# Shaping a minibinder against a bacterial SCP2 domain-containing protein

The target is an SCP2 domain-containing protein from bacteria.

Target sequence: MTAATRAPSAQAWADAFAEASNTDPEIQAHGKYFTCSYLLDATERSYVVEVQSGRVTNVAVDPGPLDVAYDFAIRASAETWRGFGEPVPAPMFHGIWAATFQRDMRLEGKVLVLMQNLRCITRQIELLRVVGAPV

Starting binder: MEELLRRVIEAFRRGDMDEYNRLADELLRRITPDEKLNEEAYIDDEEPMTYREVARRLLDRMIREGNYQ

In silico complex, binder last:
Amino acid sequence: MTAATRAPSAQAWADAFAEASNTDPEIQAHGKYFTCSYLLDATERSYVVEVQSGRVTNVAVDPGPLDVAYDFAIRASAETWRGFGEPVPAPMFHGIWAATFQRDMRLEGKVLVLMQNLRCITRQIELLRVVGAPV
Amino acid sequence: MEELLRRVIEAFRRGDMDEYNRLADELLRRITPDEKLNEEAYIDDEEPMTYREVARRLLDRMIREGNYQ
């Protein structure tokens, strides 16, 4: 189910995602060294998430080509991202691995940065059920 | 950890798959919490896999396809 009334603006989504991540007990517990930047690419909408020591310090909406810098990217169609944004997601959207294996989601970039932070990144994607898909 | 990843990549490039497999498993053990490794990862076919198995397949895919830095 999409949001009950309307999709939030991209900036409202960016603010909500940062707040959800920055108040999440699991990320607080495991995020001491969670420092990276990554692209959430939903095809017609994208965000660059910047994280320092477990805190989201910025979420840039649709960054321009001169401002696009990140360590790795998570790319998928809007339809795939919407599955993560359901309040009660189907089981295949409980973690990014199923979408990567059996949908169109792709992970690319600095593999060590991605793997070192995998637990916290996975939790951030779980938070999409609270804040909605990044579409 | 960067040195271990370099060794993984080098073993893959020279086709030393025994060494590659050993180093890739070691890399994942160091960066994936044991607690998370034992969780079942749901995959949209009928065979669930452990998080460890999924993580290893993802790493293999990124290395094989050159989707890394």

Every structure and outcome here reflects a computed view of the interface, and none comes from a laboratory measurement.

## The central loops and their flanking helices

In the T32K mutant, the predicted interaction with the target is strengthened. Neither threonine nor lysine makes a steady target contact at this binder loop position, although the binder's Tyr51 now rests against the target's Arg119. The local contacts do not explain the gain. T32K enters the parent sequence, the best design so far, on which each new mutant is built.

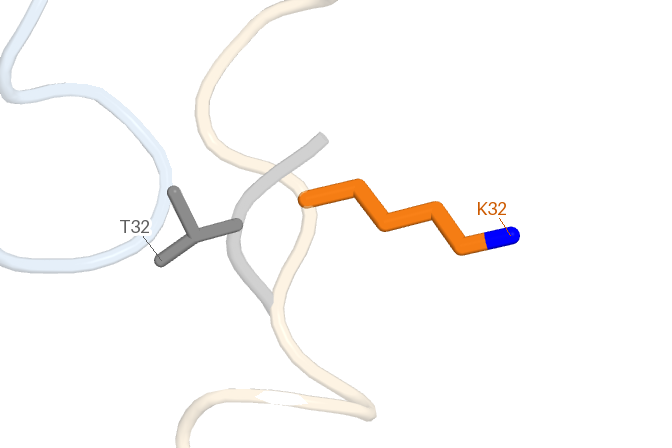
T32K with the old binder overlaid on the new pose, old side chain gray and new orange; target residues, blue in other close-ups, are too distant to be drawn. The close-ups each come from a single predicted structure, whose polar contacts are dashed; some don't hold up in repeat predictions, and the text doesn't count them.

What V54Y produces is far weaker predicted binding. Val54, in the binder's fourth helix, lies against the target's Trp97, and with tyrosine there the complex can no longer be modelled with confidence. The ring is probably too large for the space. Valine stays.

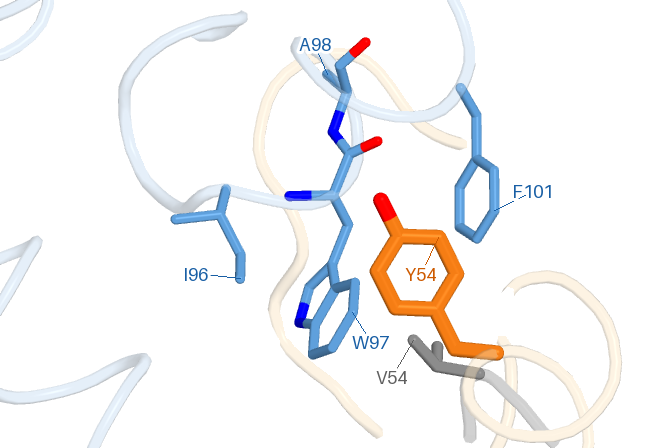
V54Y overlaid on the parent's pose, with target residues Ile96, Trp97, Ala98 and Phe101.

The P33Q/E39D/R57F mutant is predicted to bind about as strongly as the parent sequence. In the binder's loops, Gln33 grazes the target's Met115 and Gln116 where proline had no steady contact, and Asp39 keeps glutamate's salt bridge to target Arg119. In helix 4, Phe57 meets target Phe101 as arginine did. The binder's Leu5 and Asp44 lose contact with target Val111 and Met92, respectively. These mutations are not kept.

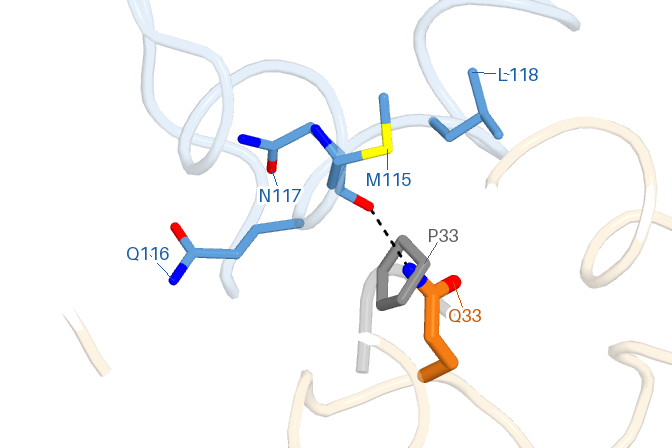
P33Q beside target residues Met115, Gln116, Asn117 and Leu118.

The effect of L27I/P33G on predicted target engagement is a large reduction. Leu27, in the binder's second helix, normally touches target Leu112, while loop residue Pro33 has no steady partner; the mutant has no reliable placement. Branching close to the backbone may fit poorly at 27, or glycine may loosen the loop, but the two cannot be separated here. Both are dropped.

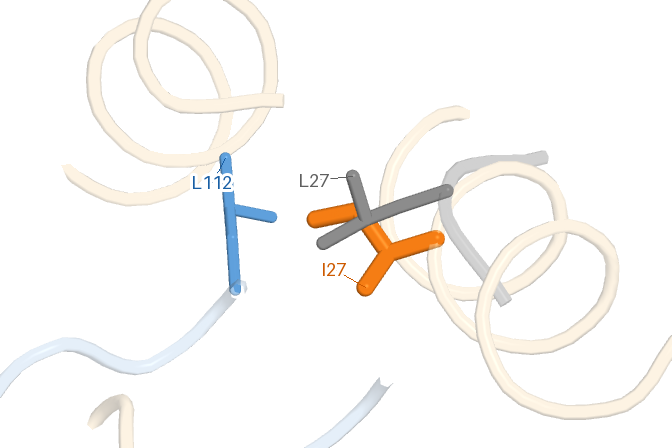
L27I overlaid on the parent's pose, next to target Leu112.

If we introduce A41K/Y42F/Y68E, we see much looser predicted binding. In the parent's loops, Ala41 brushes target Trp97, Tyr42 leans on target Pro91, and Tyr68 covers target Val111. The mutant cannot be placed confidently. New charges beside nonpolar side chains could be responsible, as could the missing hydroxyl at 42. The parent sequence stands.

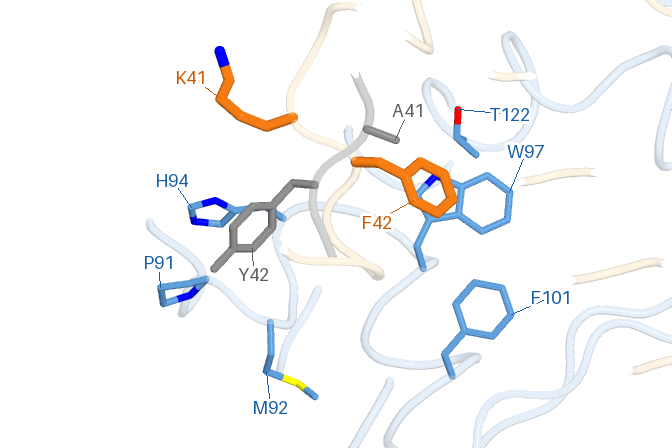
Y42F and A41K overlaid on the parent's pose, with target residues including Pro91, His94 and Trp97.

Predicted binding after I31Q/N67K is far worse than that of the parent sequence. Ile31, in binder helix 2, sits against the target's Met115 and Gln116, while Asn67, in the binder's tail, contacts target Glu108 and shares a backbone hydrogen bond with target Gly109. No dependable pose remains, and the pair is discarded. Polar glutamine may suit the methionine surface poorly, though neither mutation is tested alone.

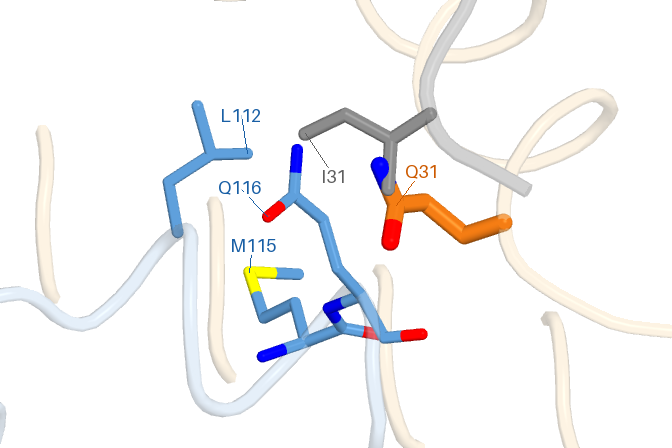
I31Q with target residues Leu112, Met115 and Gln116.

In the K36W/I43V/R57Q mutant, the modelled interaction is strengthened. Lys36, in binder helix 3, held a positive charge against the target's Arg119; tryptophan keeps the contact without the charge. In the following loop, Ile43 packed against target Trp97 and Phe101, whereas valine only skims target His94, Gly95 and Trp97. Binder Gln57 still meets target Phe101. Elsewhere, binder Arg61 gains packing with target Thr100, and binder Asp44 leaves target Met92. Relief of charge repulsion is a plausible cause, but the credit belongs to the set, and all three are carried forward.

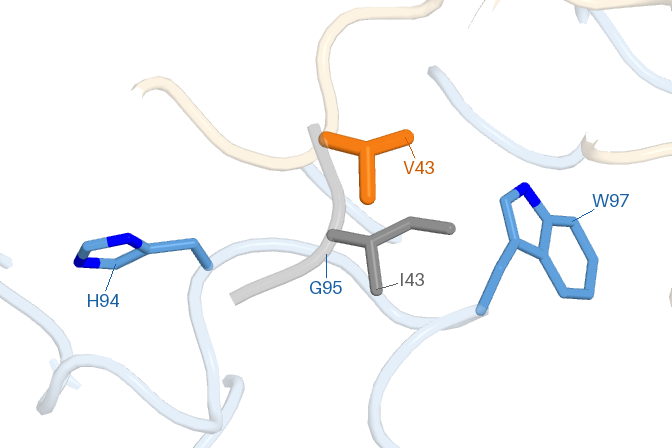
I43V with the old binder overlaid on the new pose, near target His94, Gly95 and Trp97.

## Helix 4 and the target surface around Trp97 and Leu118

What V54L produces is essentially unaltered predicted binding. Leucine touches the target's Trp97 and Leu118 just as valine now does, and binder Arg61 comes near the like charge of target Arg106. The site seems to accept a slightly larger aliphatic group, though it did not accept tyrosine. The parent sequence keeps Val54.

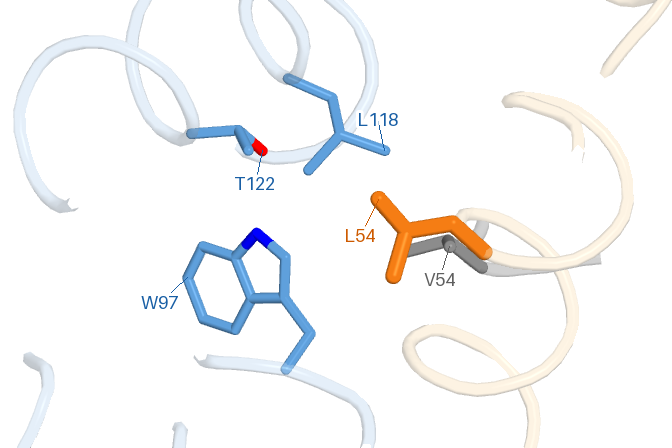
V54L with target residues Trp97, Leu118 and Thr122.

The L58Y mutant is predicted to bind far less strongly than the parent sequence. The binder's Leu58 nestles among target Trp97, Thr100, Phe101 and Leu107. Tyrosine retains only Trp97 and Leu107 of these, and the binder's Tyr51 and Val54 both lose target Leu118. A rigid, bulky ring may push this part of the helix out of place. Leucine stays.

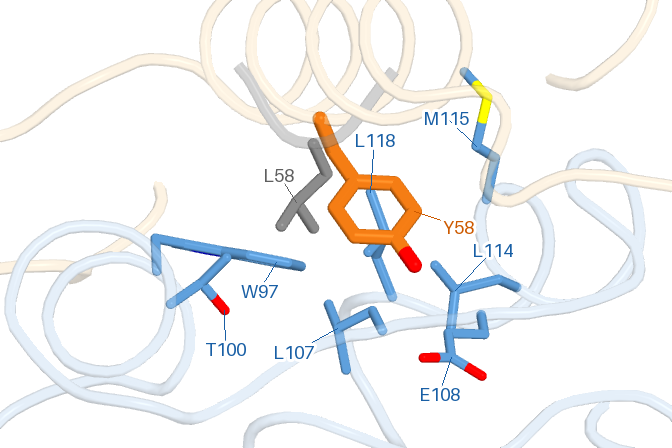
L58Y among target residues including Trp97, Thr100, Leu107 and Leu118.

The effect of L58K on computed target engagement is a steep drop. In place of leucine's fit among the target's aromatic and aliphatic side chains, there is no trustworthy pose at all. Lysine is flexible, so the likelier problem is the cost of burying its charge in a largely nonpolar site. It is not kept.

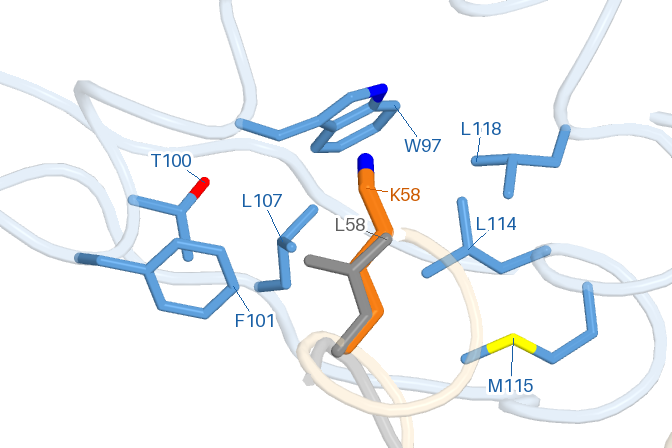
L58K overlaid on the parent's pose, with target residues including Trp97, Phe101 and Leu107.

If we introduce L58M/L59R, we see much looser modelled binding. The pair alters the binder's contact with the target's Trp97 site and puts a charge where Leu59 lightly touched target Val111 and Met115. The resulting pose is too uncertain to read. Either mutation could be responsible, and both are set aside.

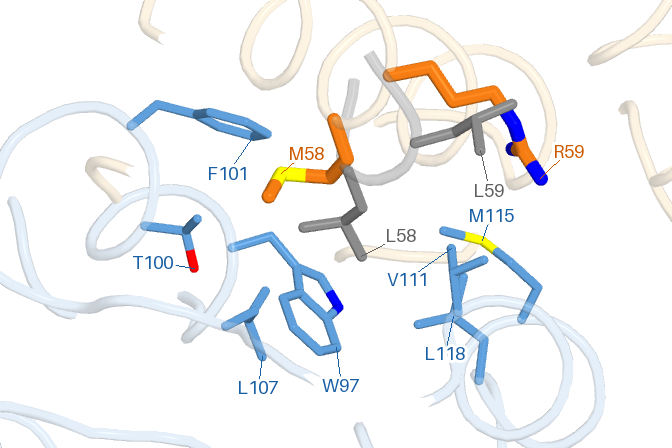
L58M/L59R overlaid on the parent's pose, with target residues including Trp97, Leu107, Val111 and Met115.

Predicted binding after V43G/L59F is on par with that of the parent sequence. Glycine gives up the binder loop's faint contacts with target His94, Gly95 and Trp97, while phenylalanine turns leucine's light touch on target Val111 and Met115 into real packing. Both positions may be tolerant, or a loss may offset a gain. The parent sequence is unchanged.

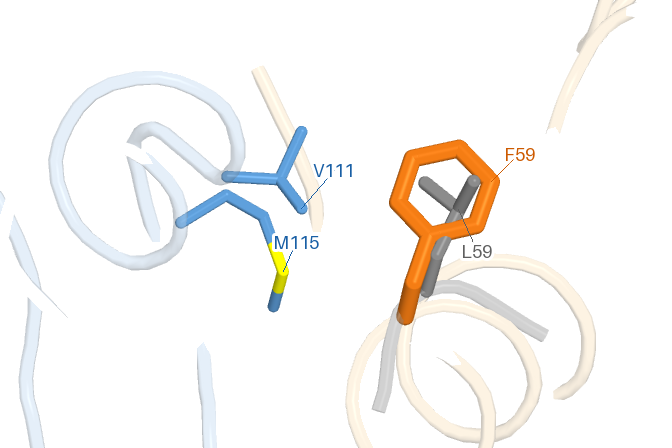
L59F beside target residues Val111 and Met115.

In the A55S/L58M mutant, the predicted interaction is greatly weakened. Serine, like alanine, only grazes target Met115 and Leu118. Methionine keeps target Trp97 and Leu107 but trades Thr100 and Phe101 for Leu114, Met115 and Leu118. The binder shifts: its Leu59 settles on target Met115, its Tyr51 and Val54 leave target Leu118, and its Tyr51 also loses target Arg119. Both mutants containing Met58 fare badly, which suggests that leucine's shape matters, although methionine is never tested alone. Neither mutation is kept.

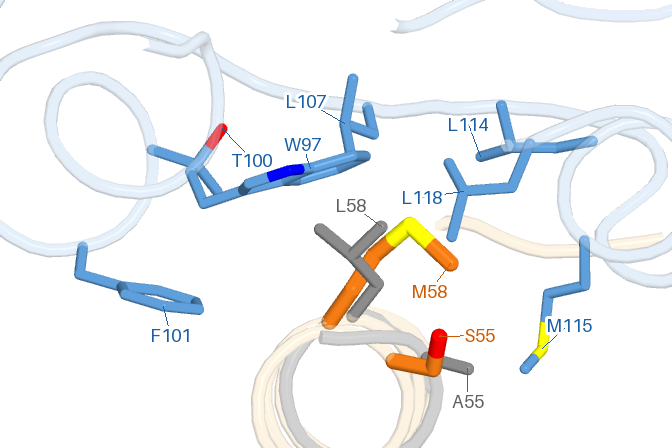
A55S/L58M with target residues including Trp97, Leu107, Met115 and Leu118.

What Y51D produces is weaker predicted binding. The binder's Tyr51 lies against target Leu118 and Arg119, whereas aspartate finds no steady contact, despite the arginine's opposite charge. The pose moves, breaking the salt bridge from binder Glu39 to target Arg119 and separating binder Val54 and Leu58 from target Leu118 and Leu107, respectively. A broad packing surface seems more useful here than a short, charged side chain. Tyrosine stays.

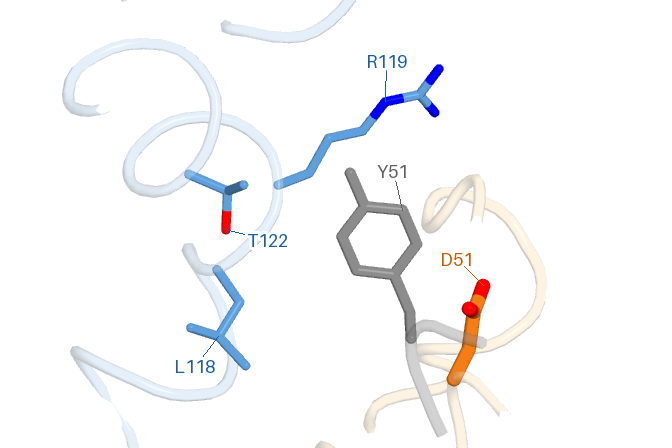
Y51D with target residues Leu118, Arg119 and Thr122.

The A55Y mutant is expected to bind less strongly than the parent sequence. Tyrosine presses on target Met115 and Leu118, which alanine hardly reached, but binder Tyr51 loses target Leu118 and Arg119, and binder Glu39 loses its salt bridge. The new ring appears to make its contacts at its neighbours' expense, and alanine is retained.

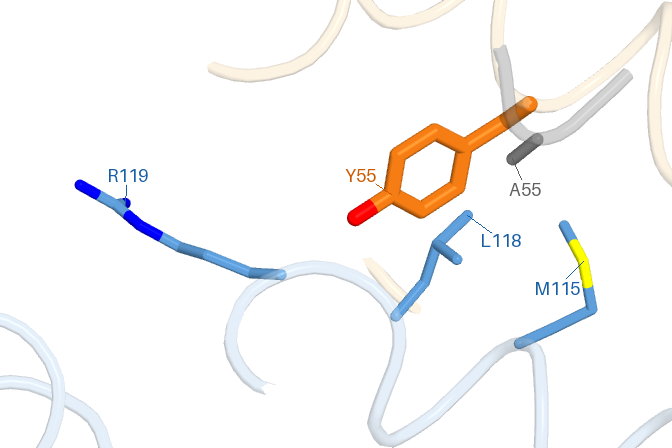
A55Y with target residues Met115, Leu118 and Arg119.

With Y51F, predicted target engagement is comparable to that of the parent sequence. Phenylalanine preserves the packing against target Leu118 and Arg119. Read alongside Y51D, this suggests that the ring does the work and the hydroxyl is dispensable. The parent sequence keeps Tyr51.

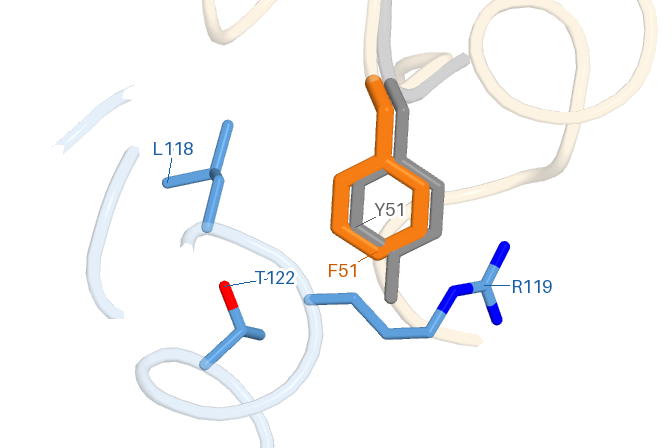
Y51F with target residues Leu118, Arg119 and Thr122.

## Helix 2, the loops and the target's strand

If we introduce I31L, we see tighter predicted binding. Isoleucine contacted target Met115 and Gln116, and leucine keeps only Met115. New packing appears elsewhere, however: binder Leu28 on target Met115, binder Trp36 on target Leu118, and binder Tyr51 on target Thr122. The two side chains are isomers, so moving the branch away from the backbone may let the surrounding surfaces settle together. I31L joins the parent sequence.

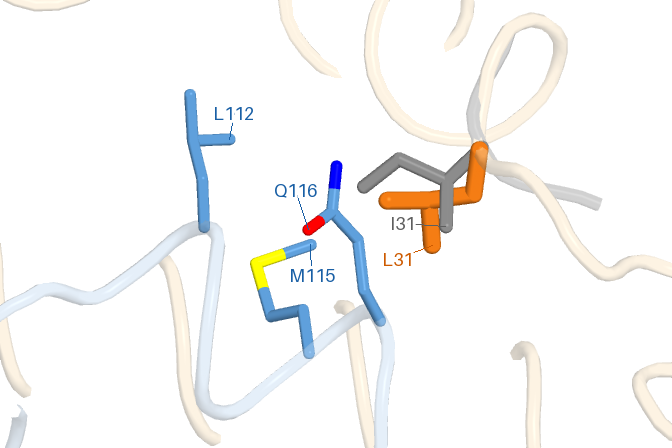
I31L with target residues Leu112, Met115 and Gln116.

Predicted binding after A41V/N67R is better than that of the parent sequence. In the binder's loop, Val41 brushes target Trp97 as alanine did, and also target Thr122. In the tail, Arg67 keeps asparagine's packing on target Glu108 and its backbone hydrogen bond to target Gly109. It adds a salt bridge to that glutamate and lies against target Arg106, despite their like charges.

Elsewhere, binder Lys32 now touches target Gln116 and hydrogen bonds to its backbone, and binder Tyr42 meets target His94. The binder's Leu28, Tyr51 and Val54 lose target Met115, Thr122 and Leu118, respectively. The salt bridge is an appealing explanation, but neither mutation is isolated. Both are kept.

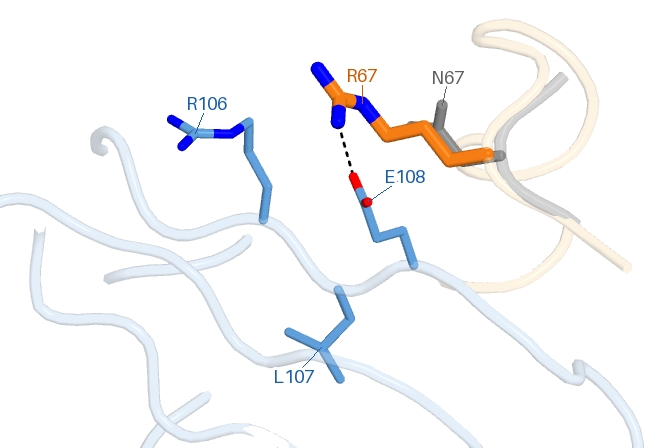
N67R with target residues Arg106, Leu107 and Glu108.

## The interface as a whole

The best design carries I31L/T32K/K36W/A41V/I43V/R57Q/N67R. Its interface is modelled with confidence, and it is predicted to bind far better than the starting binder.

Best binder: MEELLRRVIEAFRRGDMDEYNRLADELLRRLKPDEWLNEEVYVDDEEPMTYREVARQLLDRMIREGRYQ

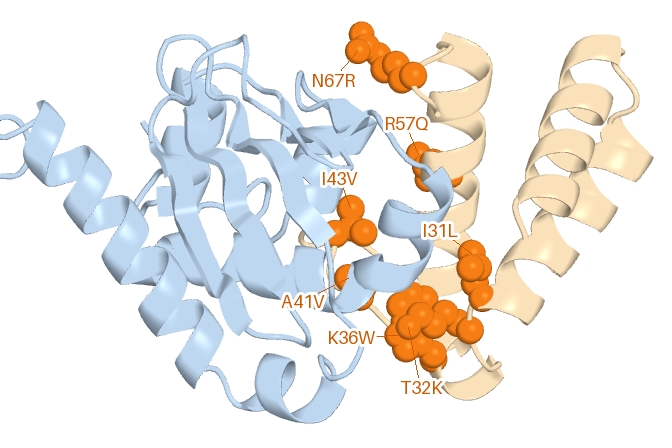
The whole complex, with the target pale blue, the binder pale orange and side chains that differ from the start as orange spheres.

The predictions favor a closely fitted, nonpolar face on binder helix 4. Position 58 does best as leucine, which ends up against target Trp97, Leu107 and Met115. Binder position 54 takes valine or leucine, 55 does best as alanine, and 51 suits an aromatic ring over target Leu118 and Arg119. On helix 2, they favor leucine at 31 against target Met115, and leucine at 27, against target Leu112, is the safer choice.

Around this core, they favor lysine at binder position 32 and, on the evidence of combined mutations only, tryptophan at 36 beside target Arg119 and arginine at 67 beside target Glu108. Backbone hydrogen bonds tie the binder's tail to target Gly109, while binder positions 43 and 57 appear tolerant of change.

What the predictions disfavor is charge on the nonpolar face, as at binder positions 51 and 58, and a bulky tyrosine at 54, 55 or 58. An added contact is no gain if it dislodges the packing around it.